Interviewer: The target is a DUF7848 domain-containing protein, or perhaps one domain of it: MHEVYGVRRFAVVLDTEPDAEPATVVMECAVCGESGTQVEVAVAGSEVERALARRRAAEWVKRHRDRNREHFTYRLVETSPCRLVPGDWR

The starting design is a 92-residue minibinder: NRLQILIEQILARAKKIVGPDEVGEYRPVLEKHAALAPKSDEGLQTFLLLLDIIVDQLKAAATSPEQKKAAKEAAGIADKMKAVARELNANN

The predicted pose of the binder on its target:
Amino acid sequence: MHEVYGVRRFAVVLDTEPDAEPATVVMECAVCGESGTQVEVAVAGSEVERALARRRAAEWVKRHRDRNREHFTYRLVETSPCRLVPGDWR
Amino acid sequence: NRLQILIEQILARAKKIVGPDEVGEYRPVLEKHAALAPKSDEGLQTFLLLLDIIVDQLKAAATSPEQKKAAKEAAGIADKMKAVARELNANN
């Protein structure tokens, strides 16, 4: 039972803790919904490592198109680990 | 070794184009993937892709004639790094 009547605010922030989940990248076919191999971003927060992960994930697209010649549209799906942190009371 | 010498050379050109934060990111990534390149085909292909990414970033960031010269030199150094990495991979 809360002593104070109000709504606690939280902020969603990037999870930079040592035990945070890895950021990930995967390509998804927009026509059939099939997903390629998920690639983990080796160093959290590294733009170079994320770009590398994107290129690795995109290798599946070529193979998928070779099998499915009419599938021309894809989604680049990236995740970043996040954590709730307490904000100010309102 | 030969890849470490080339890493120092490409970083020297990068320093003329981008700030210390970007250069500081490039070094550990280059060293990690250079060490993996001889060990497997996946390691080699990853290193080749990394070099393309860095050269593209340097070319995109270069605005002055001096910076564009440095980016062109970096591309040449990256080509040498690719050749050395392929040689080391083939011998392992």

Where do they meet?

Designer: The binder's second and third helices lie against a helical stretch of the target and an adjoining loop. Binder Glu25 hydrogen-bonds to target Ser46 and the backbone of Glu47 and Val48. Binder Tyr26 rests on Val48, while Val29 and His33 meet target Glu49. Binder His33, Thr46, Leu49 and Ile53 surround target Leu52, and binder Glu42 and Asp56 form salt bridges with Arg56 and Arg55, respectively. All structures and binding effects here are computed, not measured.

Interviewer: Round one swaps in V29K, E42W, L50F and I53F. What happens?

Designer: The variant comes out behind in the prediction, so the start remains the incumbent, our running best. It has no reliable placement. Losing Glu42's salt bridge or crowding target Leu52 with aromatic rings could hurt, but no swap is isolated.

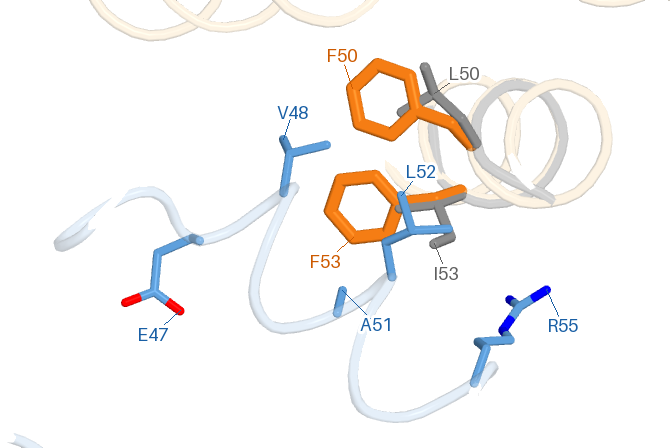
I53F and L50F are laid onto the earlier design's pose near target Val48, Leu52 and Arg55, with old side chains gray, new ones orange and target residues blue. Here and below, any dashes link polar atoms that lie close in one sampled model; the text goes by what most predictions agree on, which may be fewer bonds.

Interviewer: What about L50Y alone?

Designer: It comes out ahead and becomes the incumbent. Leucine only grazes target Val48 and Leu52, whereas tyrosine lies against both and hydrogen-bonds to Glu49. Its reach and hydroxyl apparently outweigh the contacts that binder Val29 and His33 lose.

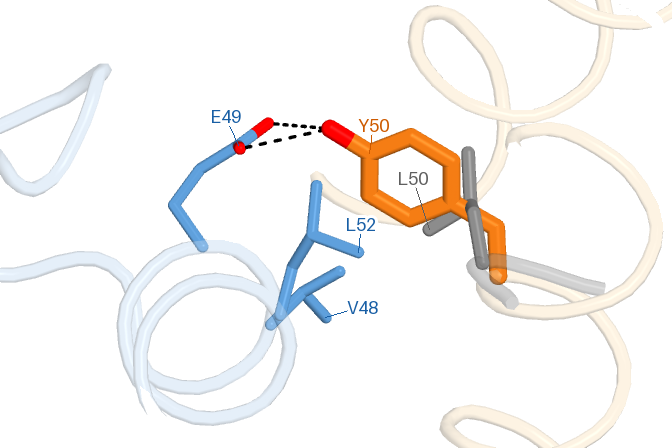
L50Y is shown with target Val48, Glu49 and Leu52.

Interviewer: And V29A in round three?

Designer: That falls far behind, with no dependable binding arrangement predicted. Valine only brushes target Val48 and Glu49 here, so its contacts don't explain so large a drop.

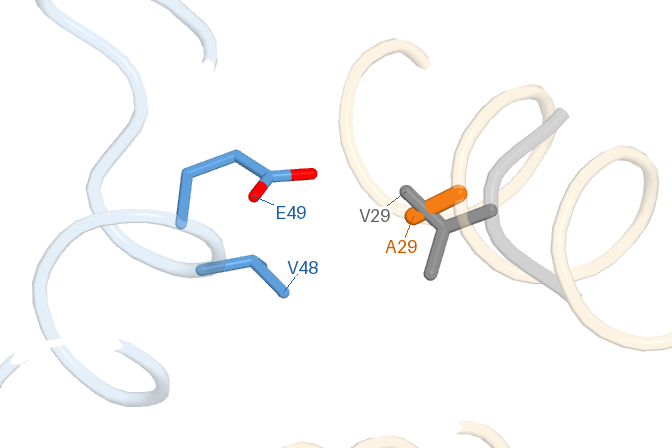
V29A appears beside target Val48 and Glu49.

Interviewer: How does E25D do with Y50L?

Designer: The pair comes out behind. The shorter aspartate keeps glutamate's hold on target Ser46 and Val48, but leucine gives up tyrosine's packing and its hydrogen bond to Glu49. That loss seems the likelier cause.

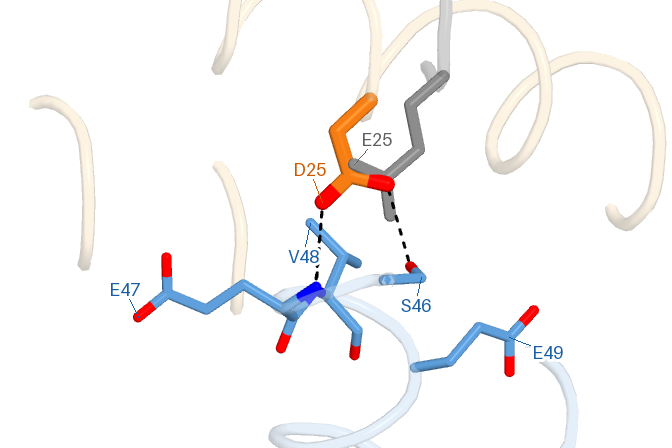
E25D is drawn with target Ser46, Glu47, Val48 and Glu49.

Interviewer: Round five combines E25D, Q45H, Y50L and I53V.

Designer: This set comes out ahead, and all four carry forward. His45 hydrogen-bonds to target Glu59, where glutamine had no lasting contact. Val53 keeps isoleucine's contacts with Ala51 and Arg55 but leaves Val48 and Leu52, and binder Leu50 now settles against Leu52. Binder Lys32 gains a salt bridge to Glu49, though Asp25 loses its hold in this model. Compared with round four, the additions are Q45H and I53V, so the gain seems to lie with one or both.

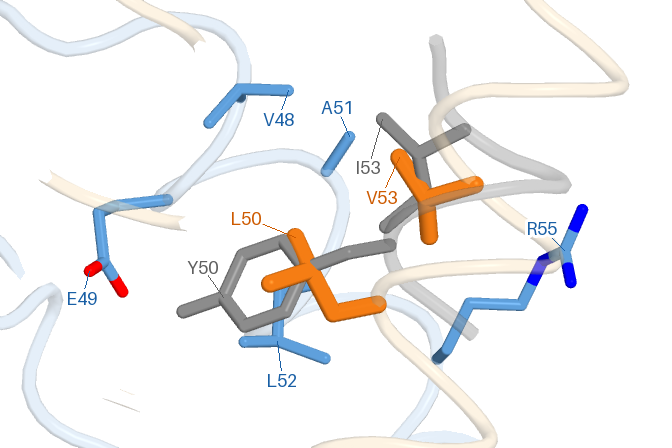
I53V and Y50L are shown near target Ala51, Leu52 and Arg55.

Interviewer: What of P28K, V29A, H45E and A61S?

Designer: They finish about level, and the incumbent stays. Glu45 loses histidine's bond to target Glu59, and Ala29 keeps Glu49 but not Val48. Binder positions 28 and 61 make no stable contact either way. New packing by binder Lys32 and Leu49 may offset the losses.

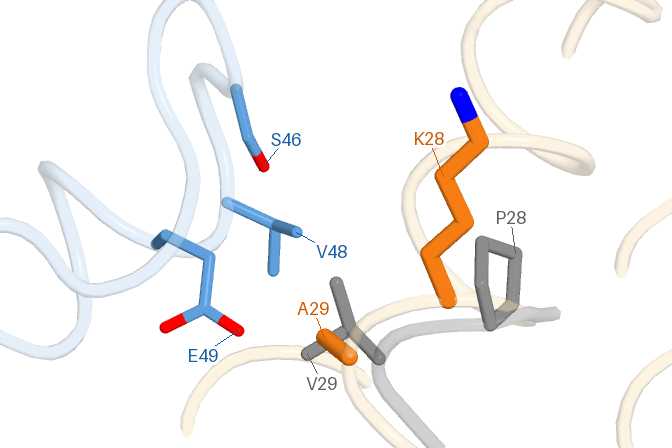
V29A and P28K appear with target Ser46, Val48 and Glu49.

Interviewer: Round seven brings H45E, L49D, D52H and Q57M.

Designer: The prediction puts it behind. Binder Asp49 and His52 engage target Arg55, and Met57 lies against Glu47 and Val48. However, the Glu59 hydrogen bond, the Arg56 salt bridge and some packing around target Leu52 disappear, which may cost more than the new contacts return.

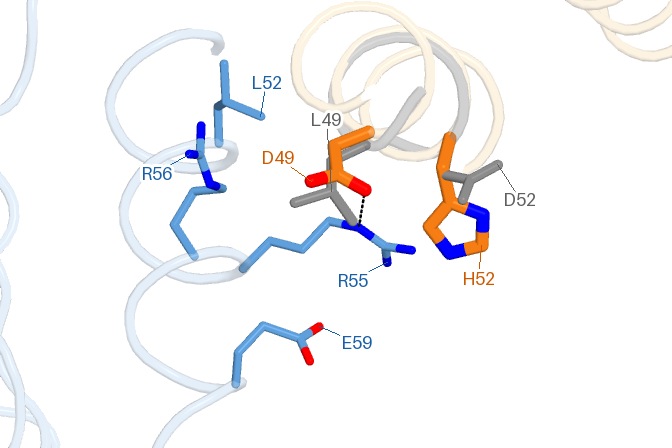
L49D and D52H are drawn with target Leu52, Arg55, Arg56 and Glu59.

Interviewer: And H33N, L49T, V53Q and Q57I?

Designer: They come out far behind, without a trustworthy pose. In the incumbent, His33 meets target Glu49 and Leu52, Leu49 meets Arg56, and Val53 meets Ala51 and Arg55. Smaller or more polar replacements plausibly undo that fit, though their effects can't be separated.

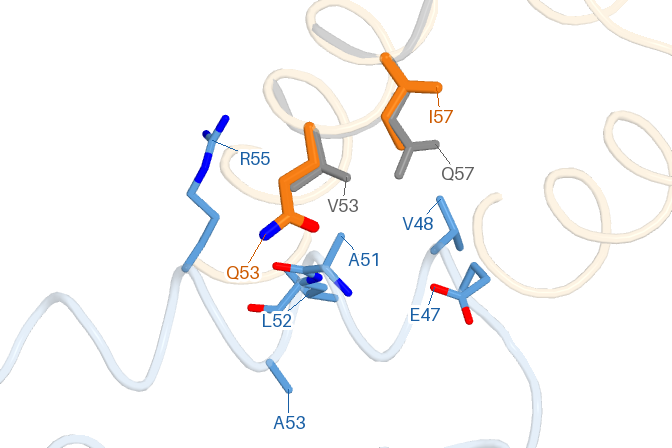
V53Q and Q57I are laid onto the earlier design's pose near target Glu47, Ala51 and Arg55.

Interviewer: Round nine pairs I5T with L49Q.

Designer: That variant lands behind. Binder position 5 stays off the target. Gln49 keeps leucine's contact with target Arg56 and adds hydrogen bonds to Arg56 and Glu59, while binder Lys32 loses its salt bridge. Polar groups must shed water to pair, so the new bonds may earn little; Thr5 might also affect the fold.

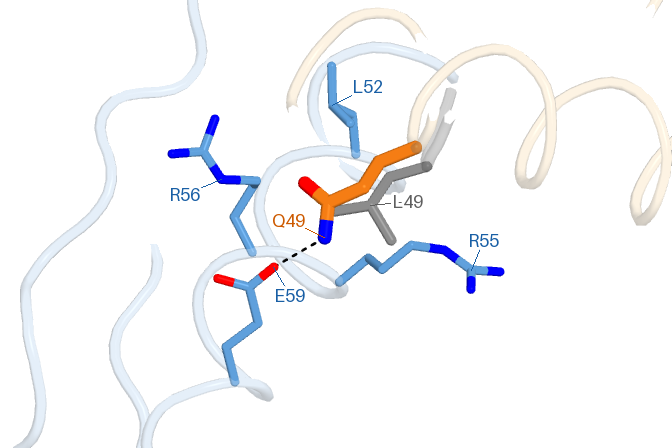
L49Q is shown among target Leu52, Arg55, Arg56 and Glu59.

Interviewer: What do H45Y and L50R do?

Designer: They leave the design far behind, with its placement uncertain. Arginine puts a charge where leucine touched the hydrophobic target Leu52, and tyrosine may not reproduce histidine's bond to Glu59. Either could be responsible.

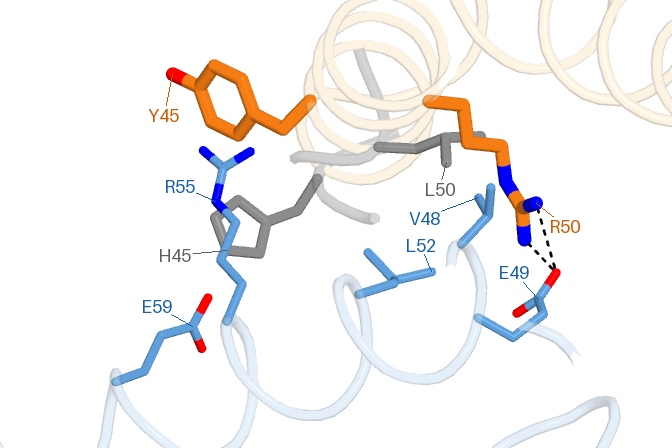
L50R and H45Y appear with target Val48, Leu52 and Glu59.

Interviewer: And V84A?

Designer: It comes out about even and isn't kept. Neither side chain at this fourth-helix position holds the target, and a new hydrogen bond from binder Gln57 to target Glu47 brings no evident benefit.

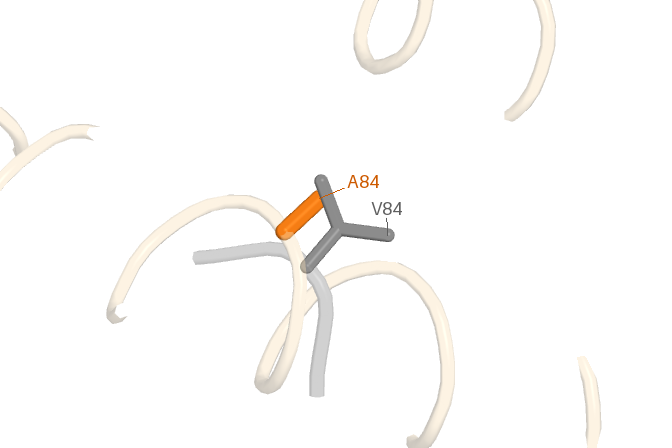
V84A is shown with no target residue close enough to draw.

Interviewer: Round twelve is L50M.

Designer: Methionine comes out far behind. Like leucine, it contacts target Leu52, although binder Lys32's salt bridge to Glu49 goes. The contacts hardly explain the size of the drop; perhaps branched leucine fits better than a flexible chain.

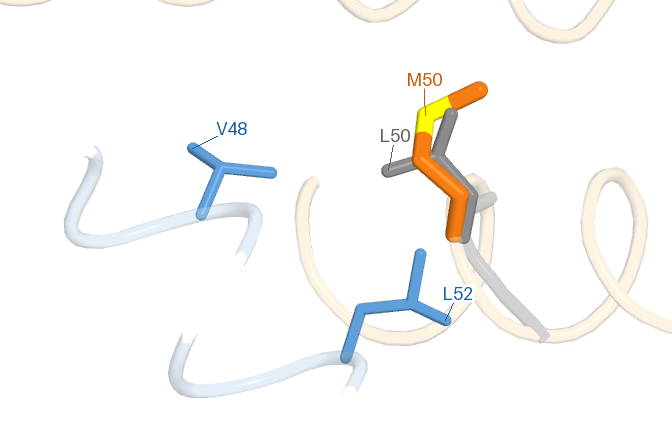
L50M is drawn beside target Val48 and Leu52.

Interviewer: How about V29A with L49I?

Designer: The pair comes out ahead and makes the new incumbent. Binder position 49 shifts from target Arg56 to Leu52 and Arg55, where isoleucine can cover leucine and the arginine's hydrocarbon stem. Ala29 keeps Glu49 but loses Val48, and Lys32's salt bridge goes. I suspect isoleucine helps, given alanine's earlier showings, but it never appears alone.

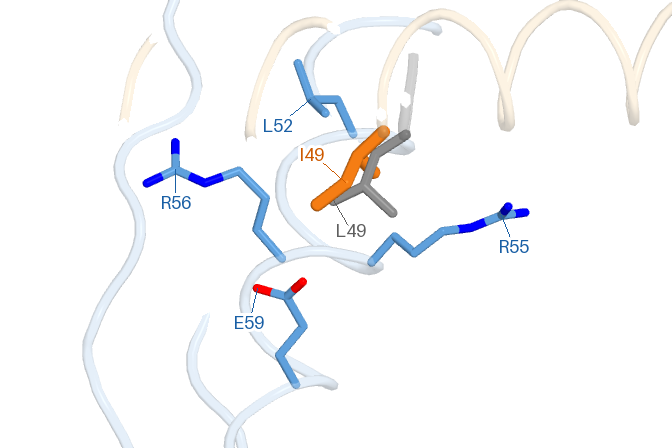
L49I appears among target Leu52, Arg55, Arg56 and Glu59.

Interviewer: What does D21K change?

Designer: Little in the prediction, so the incumbent stands. Aspartate has no regular contact, and lysine only skims target Gly45 and Glu47. Binder Asp25, engaged again in the incumbent, loses hydrogen bonds to Ser46 and the Val48 backbone without a clear net cost.

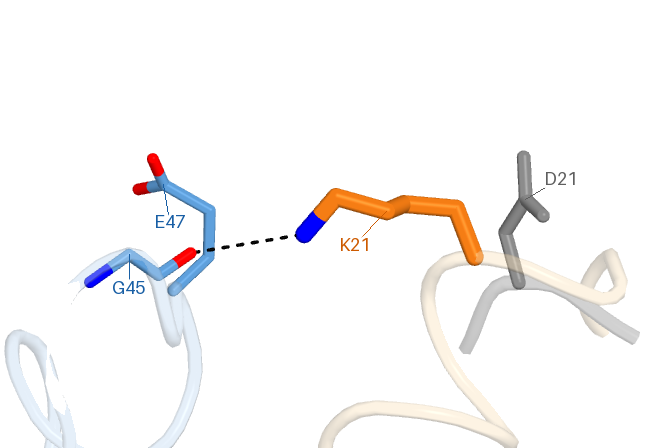
D21K is shown near target Gly45 and Glu47.

Interviewer: Round fifteen has D25M, E42K, L50A and D52H.

Designer: It ends up far behind, and no convincing complex emerges. Methionine cannot replace Asp25's hydrogen bonds, lysine would face the like-charged target Arg56, and alanine offers target Leu52 less surface. Binder Asp52 had only grazed Arg55. Any of these swaps may contribute.

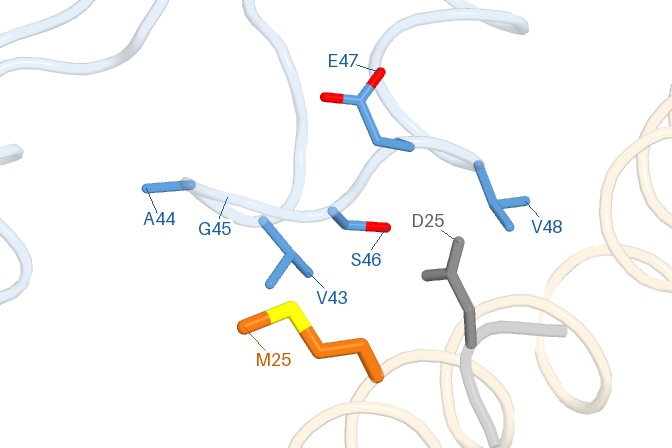
D25M is drawn with target Val43 through Val48.

Interviewer: And E42D?

Designer: That is roughly a tie, so Glu42 stays. Aspartate preserves the salt bridge to target Arg56, and binder Thr46 adds a hydrogen bond there. Charge seems to matter more than length.

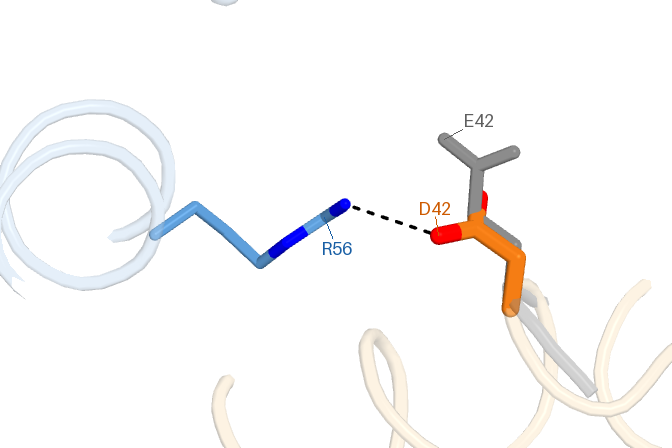
E42D appears beside target Arg56.

Interviewer: What about L48I?

Designer: It also comes out level and isn't carried forward. Although this binder position is on the third helix, neither side chain makes a persistent target contact.

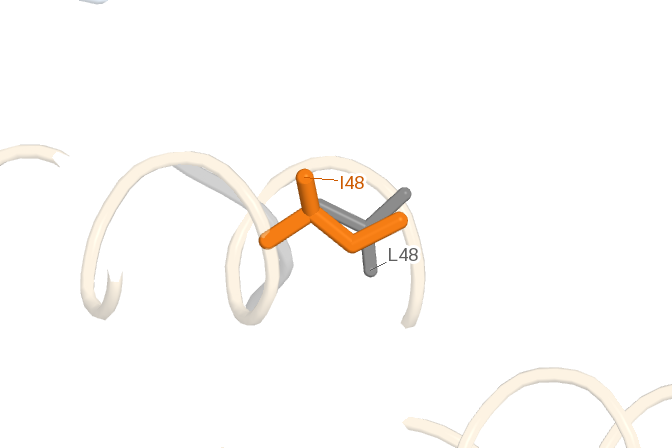
L48I is shown with no target residue near enough to draw.

Interviewer: Which design is best overall?

Designer: The one from round thirteen, carrying E25D, V29A, Q45H, L49I and I53V. It comes out far ahead of the start, with a confidently predicted interface: NRLQILIEQILARAKKIVGPDEVGDYRPALEKHAALAPKSDEGLHTFLILLDVIVDQLKAAATSPEQKKAAKEAAGIADKMKAVARELNANN

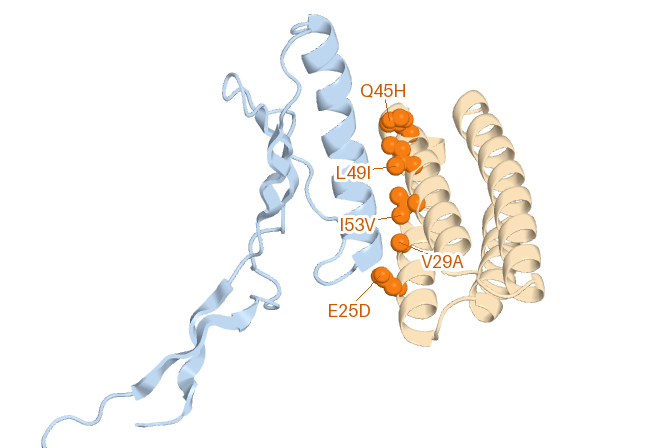
The whole final complex shows the target in pale blue, the binder in pale orange and side chains that differ from the start as orange spheres.

Interviewer: So what does this target want from a binder?

Designer: The predictions favor branched hydrophobic side chains at the center: binder Ile49, Leu50 and Val53 over target Ala51, Leu52 and Arg55, supported by binder His33 and Thr46. Position 50 is sensitive. Tyrosine beats leucine in the starting background, but methionine falls far behind it in a later one.

Around that center they favor matched polar partners. Binder Asp25 hydrogen-bonds to target Ser46 and nearby backbone, beside Tyr26 on Val48. An acid at binder position 42 pairs with target Arg56, and binder Asp56 with Arg55. Binder His33 and His45 hydrogen-bond to target Glu49 and Glu59. Alanine at binder position 29 suits only some backgrounds.

They disfavor combinations that put charges or small polar groups and amides at binder positions 49, 50 or 53, crowd the center with phenylalanines, or remove the acid at 42, though all that evidence comes from grouped swaps. Extra hydrogen bonds alone don't ensure better predicted binding.